How can a small protein grip a site made of exposed backbone, greasy side chains and a few charges? It must replace the water around the polar groups with hydrogen bonds while covering the nonpolar ones. That is the problem a cupin domain-containing protein from Phenylobacterium sp. poses for this 66-residue minibinder. None of these binders has been made or assayed; structures and outcomes alike are computed.

Target: MPAELTGDIDPTTAWPDNRFAPTANGTSCFVIEVPPDAPYTPPFMHSTETLDYLVVLRGEIYCVLEDGEVLLKTGDICVQRGARHAWSNRTSAPCLLFAVMIDGVSG

Starting binder: SQEIVKIILVEKEDSVEVFLETKDGYVYPFRIYPPVGYKPQFTEKERERIIKKLKKKGIDVEFIEQ

In silico complex, binder last:
Amino acid sequence: MPAELTGDIDPTTAWPDNRFAPTANGTSCFVIEVPPDAPYTPPFMHSTETLDYLVVLRGEIYCVLEDGEVLLKTGDICVQRGARHAWSNRTSAPCLLFAVMIDGVSG
Amino acid sequence: SQEIVKIILVEKEDSVEVFLETKDGYVYPFRIYPPVGYKPQFTEKERERIIKKLKKKGIDVEFIEQ
Repeated sequence: MPAELTGDIDPTTAWPDNRFAPTANGTSCFVIEVPPDAPYTPPFMHSTETLDYLVVLRGEIYCVLEDGEVLLKTGDICVQRGARHAWSNRTSAPCLLFAVMIDGVSG
Repeated sequence: SQEIVKIILVEKEDSVEVFLETKDGYVYPFRIYPPVGYKPQFTEKERERIIKKLKKKGIDVEFIEQ
């Protein structure tokens, strides 16, 4: 179901399924604050069945992939299409990401 | 395997702090800010629904009000 433009509360105020994903056929947007990595903690590799548009609003962050990693700096735009990845903040300050997540069918 | 077994949601005035705990004992924190005009706090019915739904998937959920 596509997002309701004239409907009720955007699902970003509810935590659907603990996977940072919108409700089925929904769209969500929010800002994520990612703190510096904890010592000796492996990256949390995960995937969602969503199309994600992310913009780094402040700081920088690595997007860790199964076969490499990409540094994203303030102003960079990242598009994720269901790939397995982790966010790694190797700085001493929080990174802010604006995220739009669109429930999708992996293809 | 980094299977999630517990989620702690700390409801703050303008955000939700989230702690994901994996089966192998690691904790992954982050914070989410909703759009302007939306509250980060969950209603009682929303909390009950989320707890029940995730329990069926083997995931314990705890809500903490600040």

At the start, the binder's third strand pairs with the backbone of target Val31 and Glu33, while its side chains reach target Trp15 and Phe44. Each step makes one or more swaps in the template, the best binder so far.

## Step 1: F30N

Binder Phe30, on the third strand, rests against target Ile32. Can a small amide replace its ring?

Prediction: The swap is expected to hurt badly, and no reliable binding arrangement emerges. Polar asparagine probably makes a poor cover for a hydrocarbon side chain.

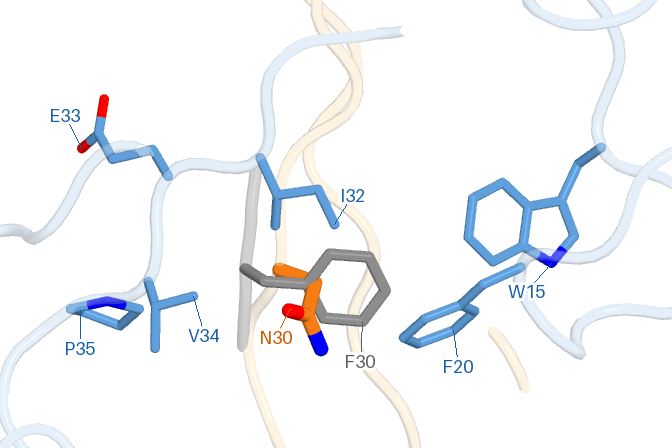
F30N overlaid on the template's pose near target Trp15, Phe20 and Ile32, with the old side chain gray, the new one orange and the target's residues blue. These views use one predicted model apiece and draw its polar contacts as dashes; the text counts only contacts that most of the models share.

## Step 2: V27T

Binder Val27, on the same strand, makes no lasting target contact. Does trading a methyl for a hydroxyl matter?

Prediction: The variant greatly underperforms in silico, with no dependable pose. Contacts do not explain this; valine may support the binder's own fold.

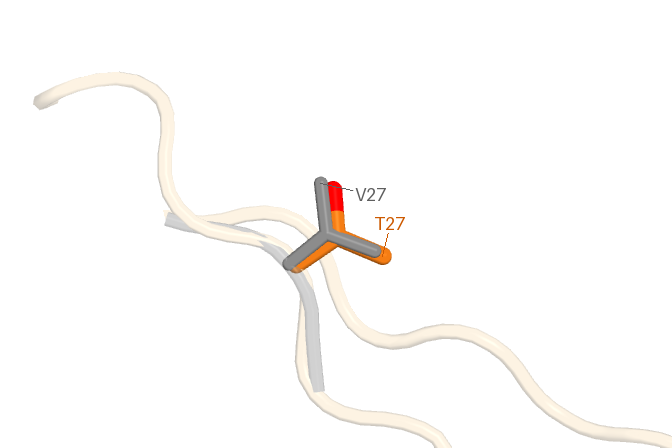
V27T overlaid on the template's pose, with no target residue nearby.

## Step 3: I4K, R31W, F42L

In the binder's loops, Ile4 touches target Phe44 and Phe42 touches target Trp15. Binder Arg31 lies against target Glu33, their backbones paired. What if all three change?

Prediction: The modelled interface deteriorates sharply, and the binder's placement becomes uncertain. Putting charge beside a ring or removing it beside an acid could each contribute.

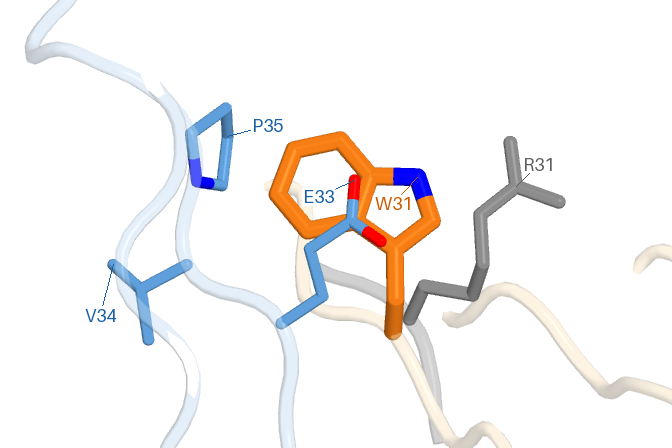
R31W on the template's pose, beside target Glu33, Val34 and Pro35.

## Step 4: Y28F, P34D, L54M

Binder Tyr28, on the third strand, touches target Thr41 and Phe44 and hydrogen-bonds to the backbone of target Pro42. The binder's loop Pro34 and helical Leu54 lack steady contacts. How does this trio fare?

Prediction: It is predicted to be very damaging, yielding no convincing complex. Phenylalanine lacks tyrosine's hydrogen-bonding hydroxyl, though the other swaps may share the blame.

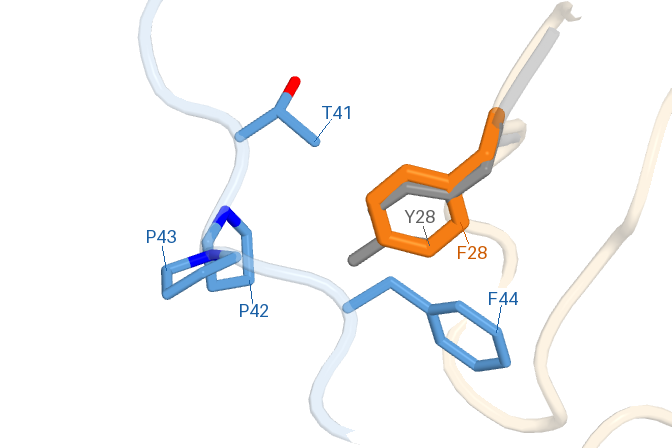
Y28F on the template's pose, beside target Thr41, Pro42 and Phe44.

## Step 5: I32R, Y38N, K57V

Binder Ile32, on the third strand, nestles against target Trp15 and Phe30. The binder's loop Tyr38 and helical Lys57 have no regular partners. Will the site accept these swaps?

Prediction: They are expected to hurt severely, and no clear pose remains. Burying arginine's charge in a nonpolar patch is one plausible cause.

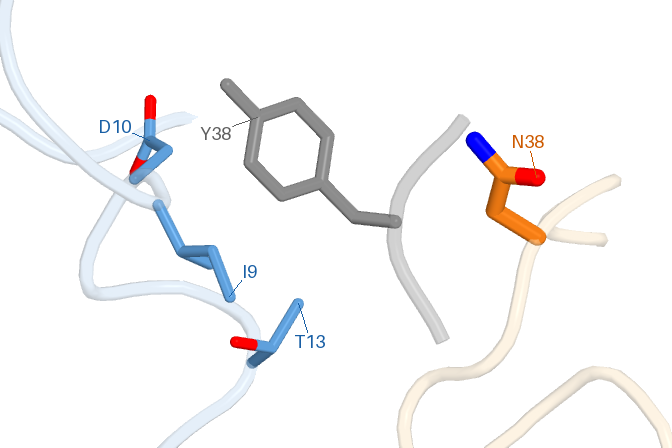
Y38N on the template's pose, near target Ile9, Asp10 and Thr13.

## Step 6: F30S, K39E, F42L

Binder Phe30 and Phe42 cover target Ile32 and Trp15 respectively, while the binder's loop Lys39 has no steady contact. What do smaller side chains and a reversed charge bring?

Prediction: The design underperforms heavily in silico, without a trustworthy pose. Step 1 suggests that losing the ring at position 30 could suffice.

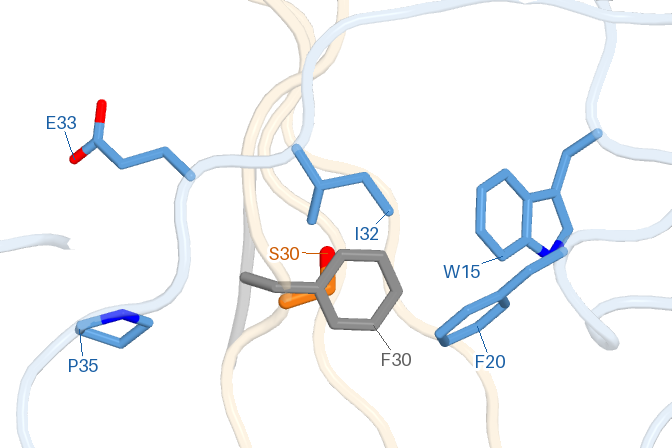
F30S on the template's pose, near target Trp15, Phe20 and Ile32.

## Step 7: Y26V

Binder Tyr26, on the third strand, leans on target Thr41 and Pro42. Can valine, a good strand former, take over?

Prediction: The modelled interface deteriorates. The binder docks differently, with Val26 making no persistent contact. Valine is probably too short to reach the target's loop.

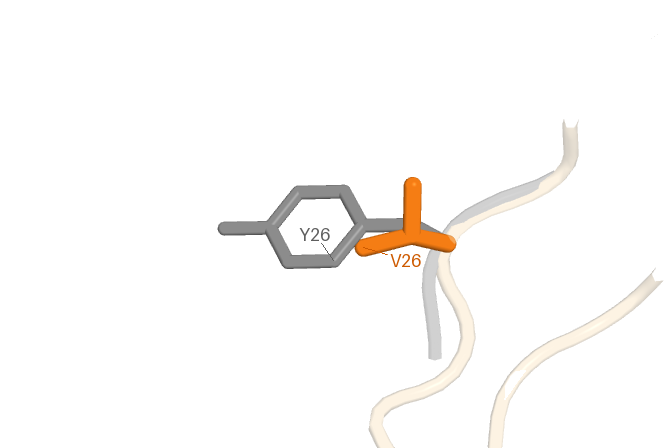
Y26V with the template overlaid on the new pose and no target residue nearby.

## Step 8: K57Q

Binder Lys57 sits on the helix without a steady target partner. What does removing its charge do?

Prediction: This swap is expected to hurt. In a different pose, binder Gln57 hydrogen-bonds to target Arg58 and touches target Leu96. These contacts do not explain the decline.

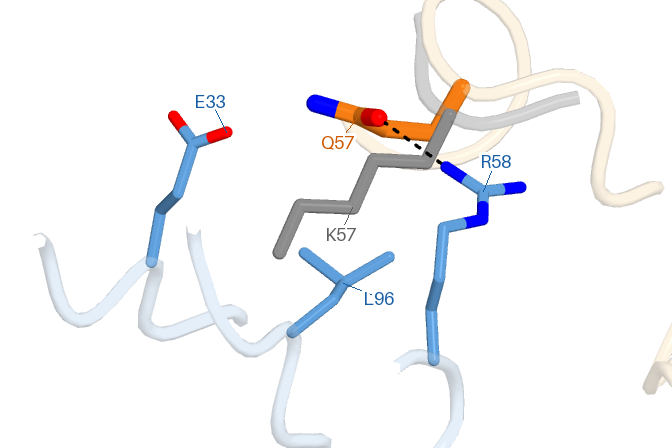
K57Q with the template overlaid on the new pose, near target Glu33, Arg58 and Leu96.

## Step 9: I32L

Binder Ile32 meets target Trp15 and Phe30. Does moving its branch point make a difference?

Prediction: The variant outperforms the template in silico and replaces it. Binder Leu32 keeps those partners and adds target Phe20 and Ile32, suggesting that branching farther from the backbone fills this hydrophobic patch better.

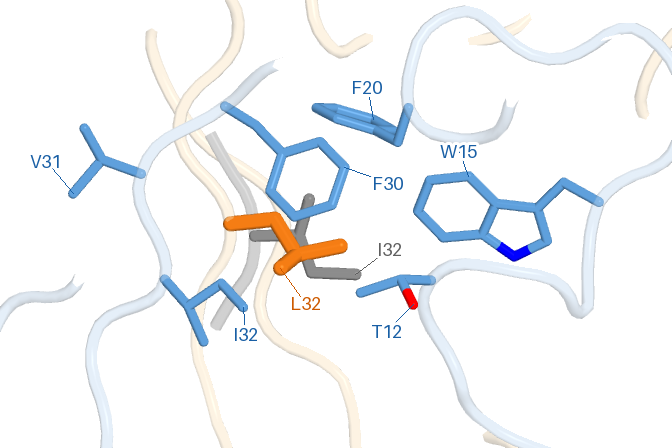
I32L among target Trp15, Phe20, Phe30 and Ile32.

## Step 10: T22I, Y26M, P40S

Binder Thr22, on the second strand, touches target Phe44, and binder Tyr26 meets target Thr41 and Pro42. The binder's loop Pro40 grazes target Phe20. Can these contacts be remodelled together?

Prediction: The combination is predicted to be highly damaging. The binder sits differently, and none of the new residues holds a contact. The earlier shapes may fit the target's loops better.

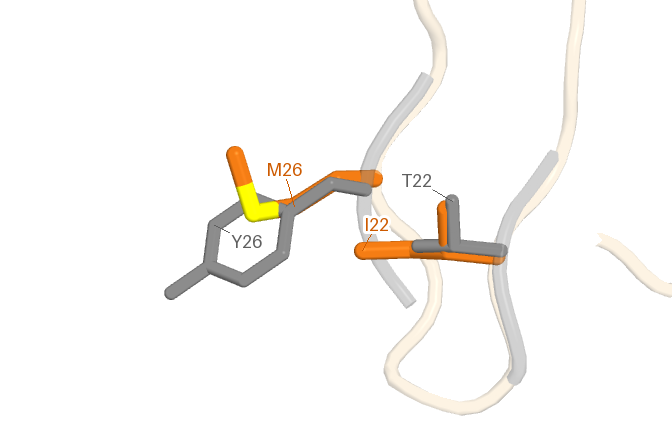
Y26M and T22I with the template overlaid on the new pose and no target residue nearby.

## Step 11: K57E

Binder Lys57 still has no lasting contact. What if its charge is reversed?

Prediction: The modelled interface deteriorates greatly. In another pose, binder Glu57 forms a salt bridge and a backbone hydrogen bond with target Arg58 and touches target Leu96. It also approaches target Glu33, whose like charge may add to the cost of repositioning.

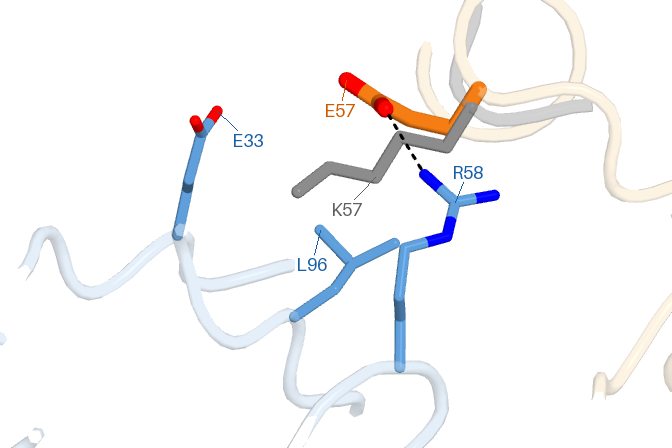
K57E with the template overlaid on the new pose, near target Glu33, Arg58 and Leu96.

## Step 12: R49Y, K53V, K57S

On the binder's helix, Arg49 forms a salt bridge with target Asp17, while Lys53 and Lys57 lack steady partners. How do neutral replacements fare?

Prediction: They are expected to hurt greatly, leaving the pose unresolved. Losing positive charge near target Asp17 may matter, but so may the swap at position 57.

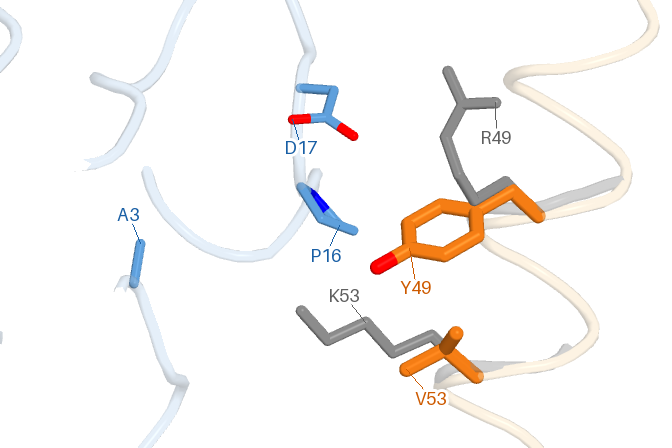
R49Y and K53V on the template's pose, near target Ala3, Pro16 and Asp17.

## Step 13: E13D

Binder Glu13 lies in a loop with no sustained target contact. Does shortening it by one carbon register?

Prediction: The variant underperforms in silico by a wide margin. Binder Asp13 remains unengaged, but the pose shifts. Binder Leu20 leaves target Phe44, binder Leu32 leaves target Phe20, and binder Tyr33 loses its hydrogen bond to target Glu33. Local contacts do not explain the shift.

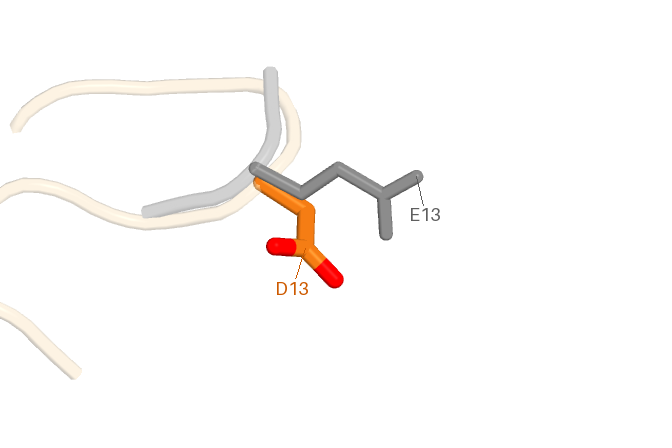
E13D with the template overlaid on the new pose and no target residue nearby.

## Step 14: Y28D, Y33D, F42Y

Binder Tyr28 engages target Thr41, Pro42 and Phe44. On the same strand, Tyr33 touches and hydrogen-bonds to target Val31 and Glu33, while binder Phe42 meets target Trp15. Does a more polar face suit the site?

Prediction: It is predicted to be severely damaging. The binder relocates: its Asp28 has no steady partner, its Asp33 makes a backbone hydrogen bond with target Tyr53, and its Tyr42 touches target Cys29. Short acids probably cannot reproduce the rings' packing.

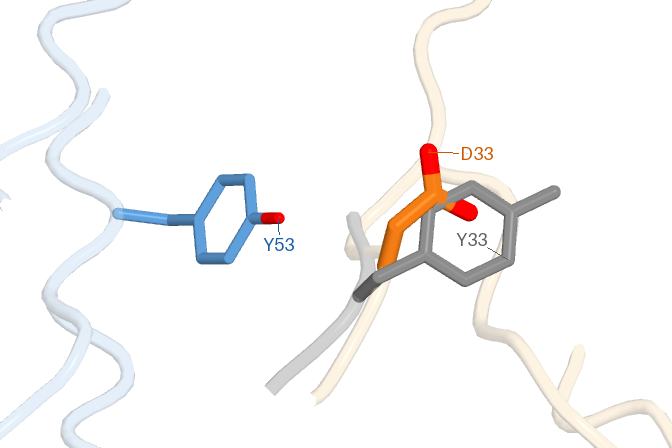
Y33D with the template overlaid on the new pose, beside target Tyr53.

## Step 15: L32I, K53R, L54F

Binder Leu32 contacts target Trp15, Phe20, Phe30 and Ile32. On the binder's helix, Lys53 has no regular partner and Leu54 touches target Ala14. What follows from restoring isoleucine while changing the helix?

Prediction: The modelled interface improves greatly, and this becomes the template. The pose shifts, and binder Arg53 forms a salt bridge with target Asp17. Binder Ile32 keeps only target Trp15 and Phe30, and binder Phe54 has no steady contact. Binder Arg31 loses its salt bridge to target Glu33, and binder Pro34 leaves target Phe20. Since leucine wins in step 9, the helix swaps probably supply the gain, perhaps through arginine's broad charged group, but neither is tried alone.

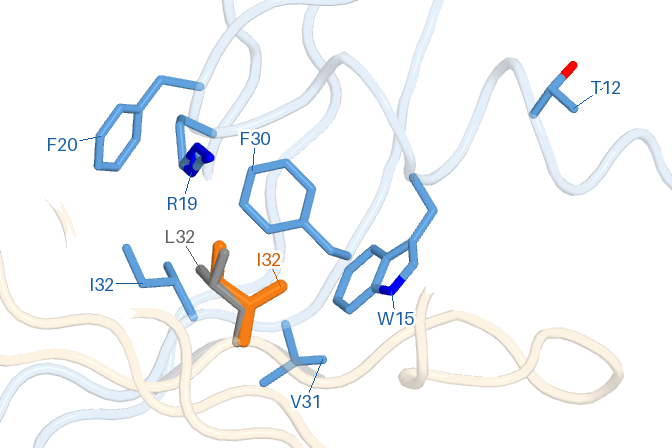
L32I among target Trp15, Phe20, Phe30 and Ile32.

## Step 16: I4F, Y26E, Y38L

Binder Ile4 touches target Phe44, binder Tyr26 covers target Thr41 and Pro42, and binder Tyr38 brushes target Ala14. What comes of adding one ring and removing two?

Prediction: The swaps are expected to hurt. Binder Phe4 retains target Phe44, and binder Leu38 and Ile32 gain target Trp15 and Arg19 respectively. However, binder Glu26 reaches only target Pro42, binder Thr22 leaves target Phe44, and binder Gln2 loses its hydrogen bonds to target Pro43 and Met45. Losses along this target loop seem to outweigh the gains.

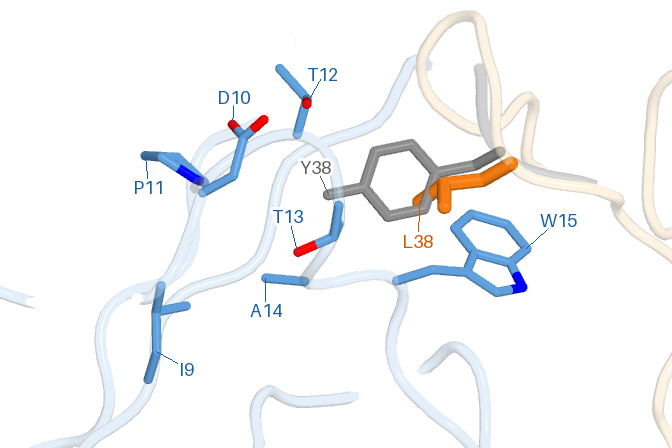
Y38L near target Thr13, Ala14 and Trp15.

## What the target wants

The best design in silico comes from step 15 and differs from the start only by K53R and L54F.

Final binder: SQEIVKIILVEKEDSVEVFLETKDGYVYPFRIYPPVGYKPQFTEKERERIIKRFKKKGIDVEFIEQ

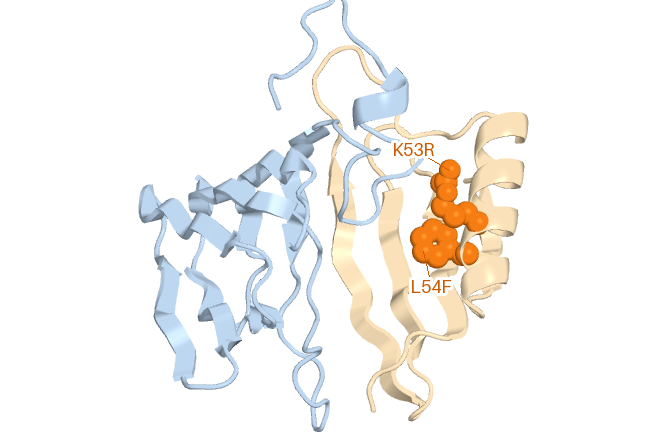
The final complex, with the target pale blue, the binder pale orange and the side chains changed by K53R and L54F as orange spheres.

The predictions favor a binder strand whose Arg31 and Tyr33 pair with the backbone of target Glu33 and Val31. On that strand, they favor phenylalanine at 30 against target Ile32, and leucine or isoleucine at 32 against target Trp15 and Phe30. The target loop from Thr41 to Met45 is best served by binder tyrosines at 26 and 28, hydrogen bonds from binder Gln2, and binder Ile4, Leu20 and Thr22 around target Phe44. A helix arginine facing target Asp17 completes the preferred arrangement.

The predictions disfavor small or charged replacements for the strand's rings and nonpolar side chains, although many were tried only in combination. They also counsel care at binder Glu13, Val27 and Lys57, where even mild swaps are expected to hurt despite the original residues having no steady target contact.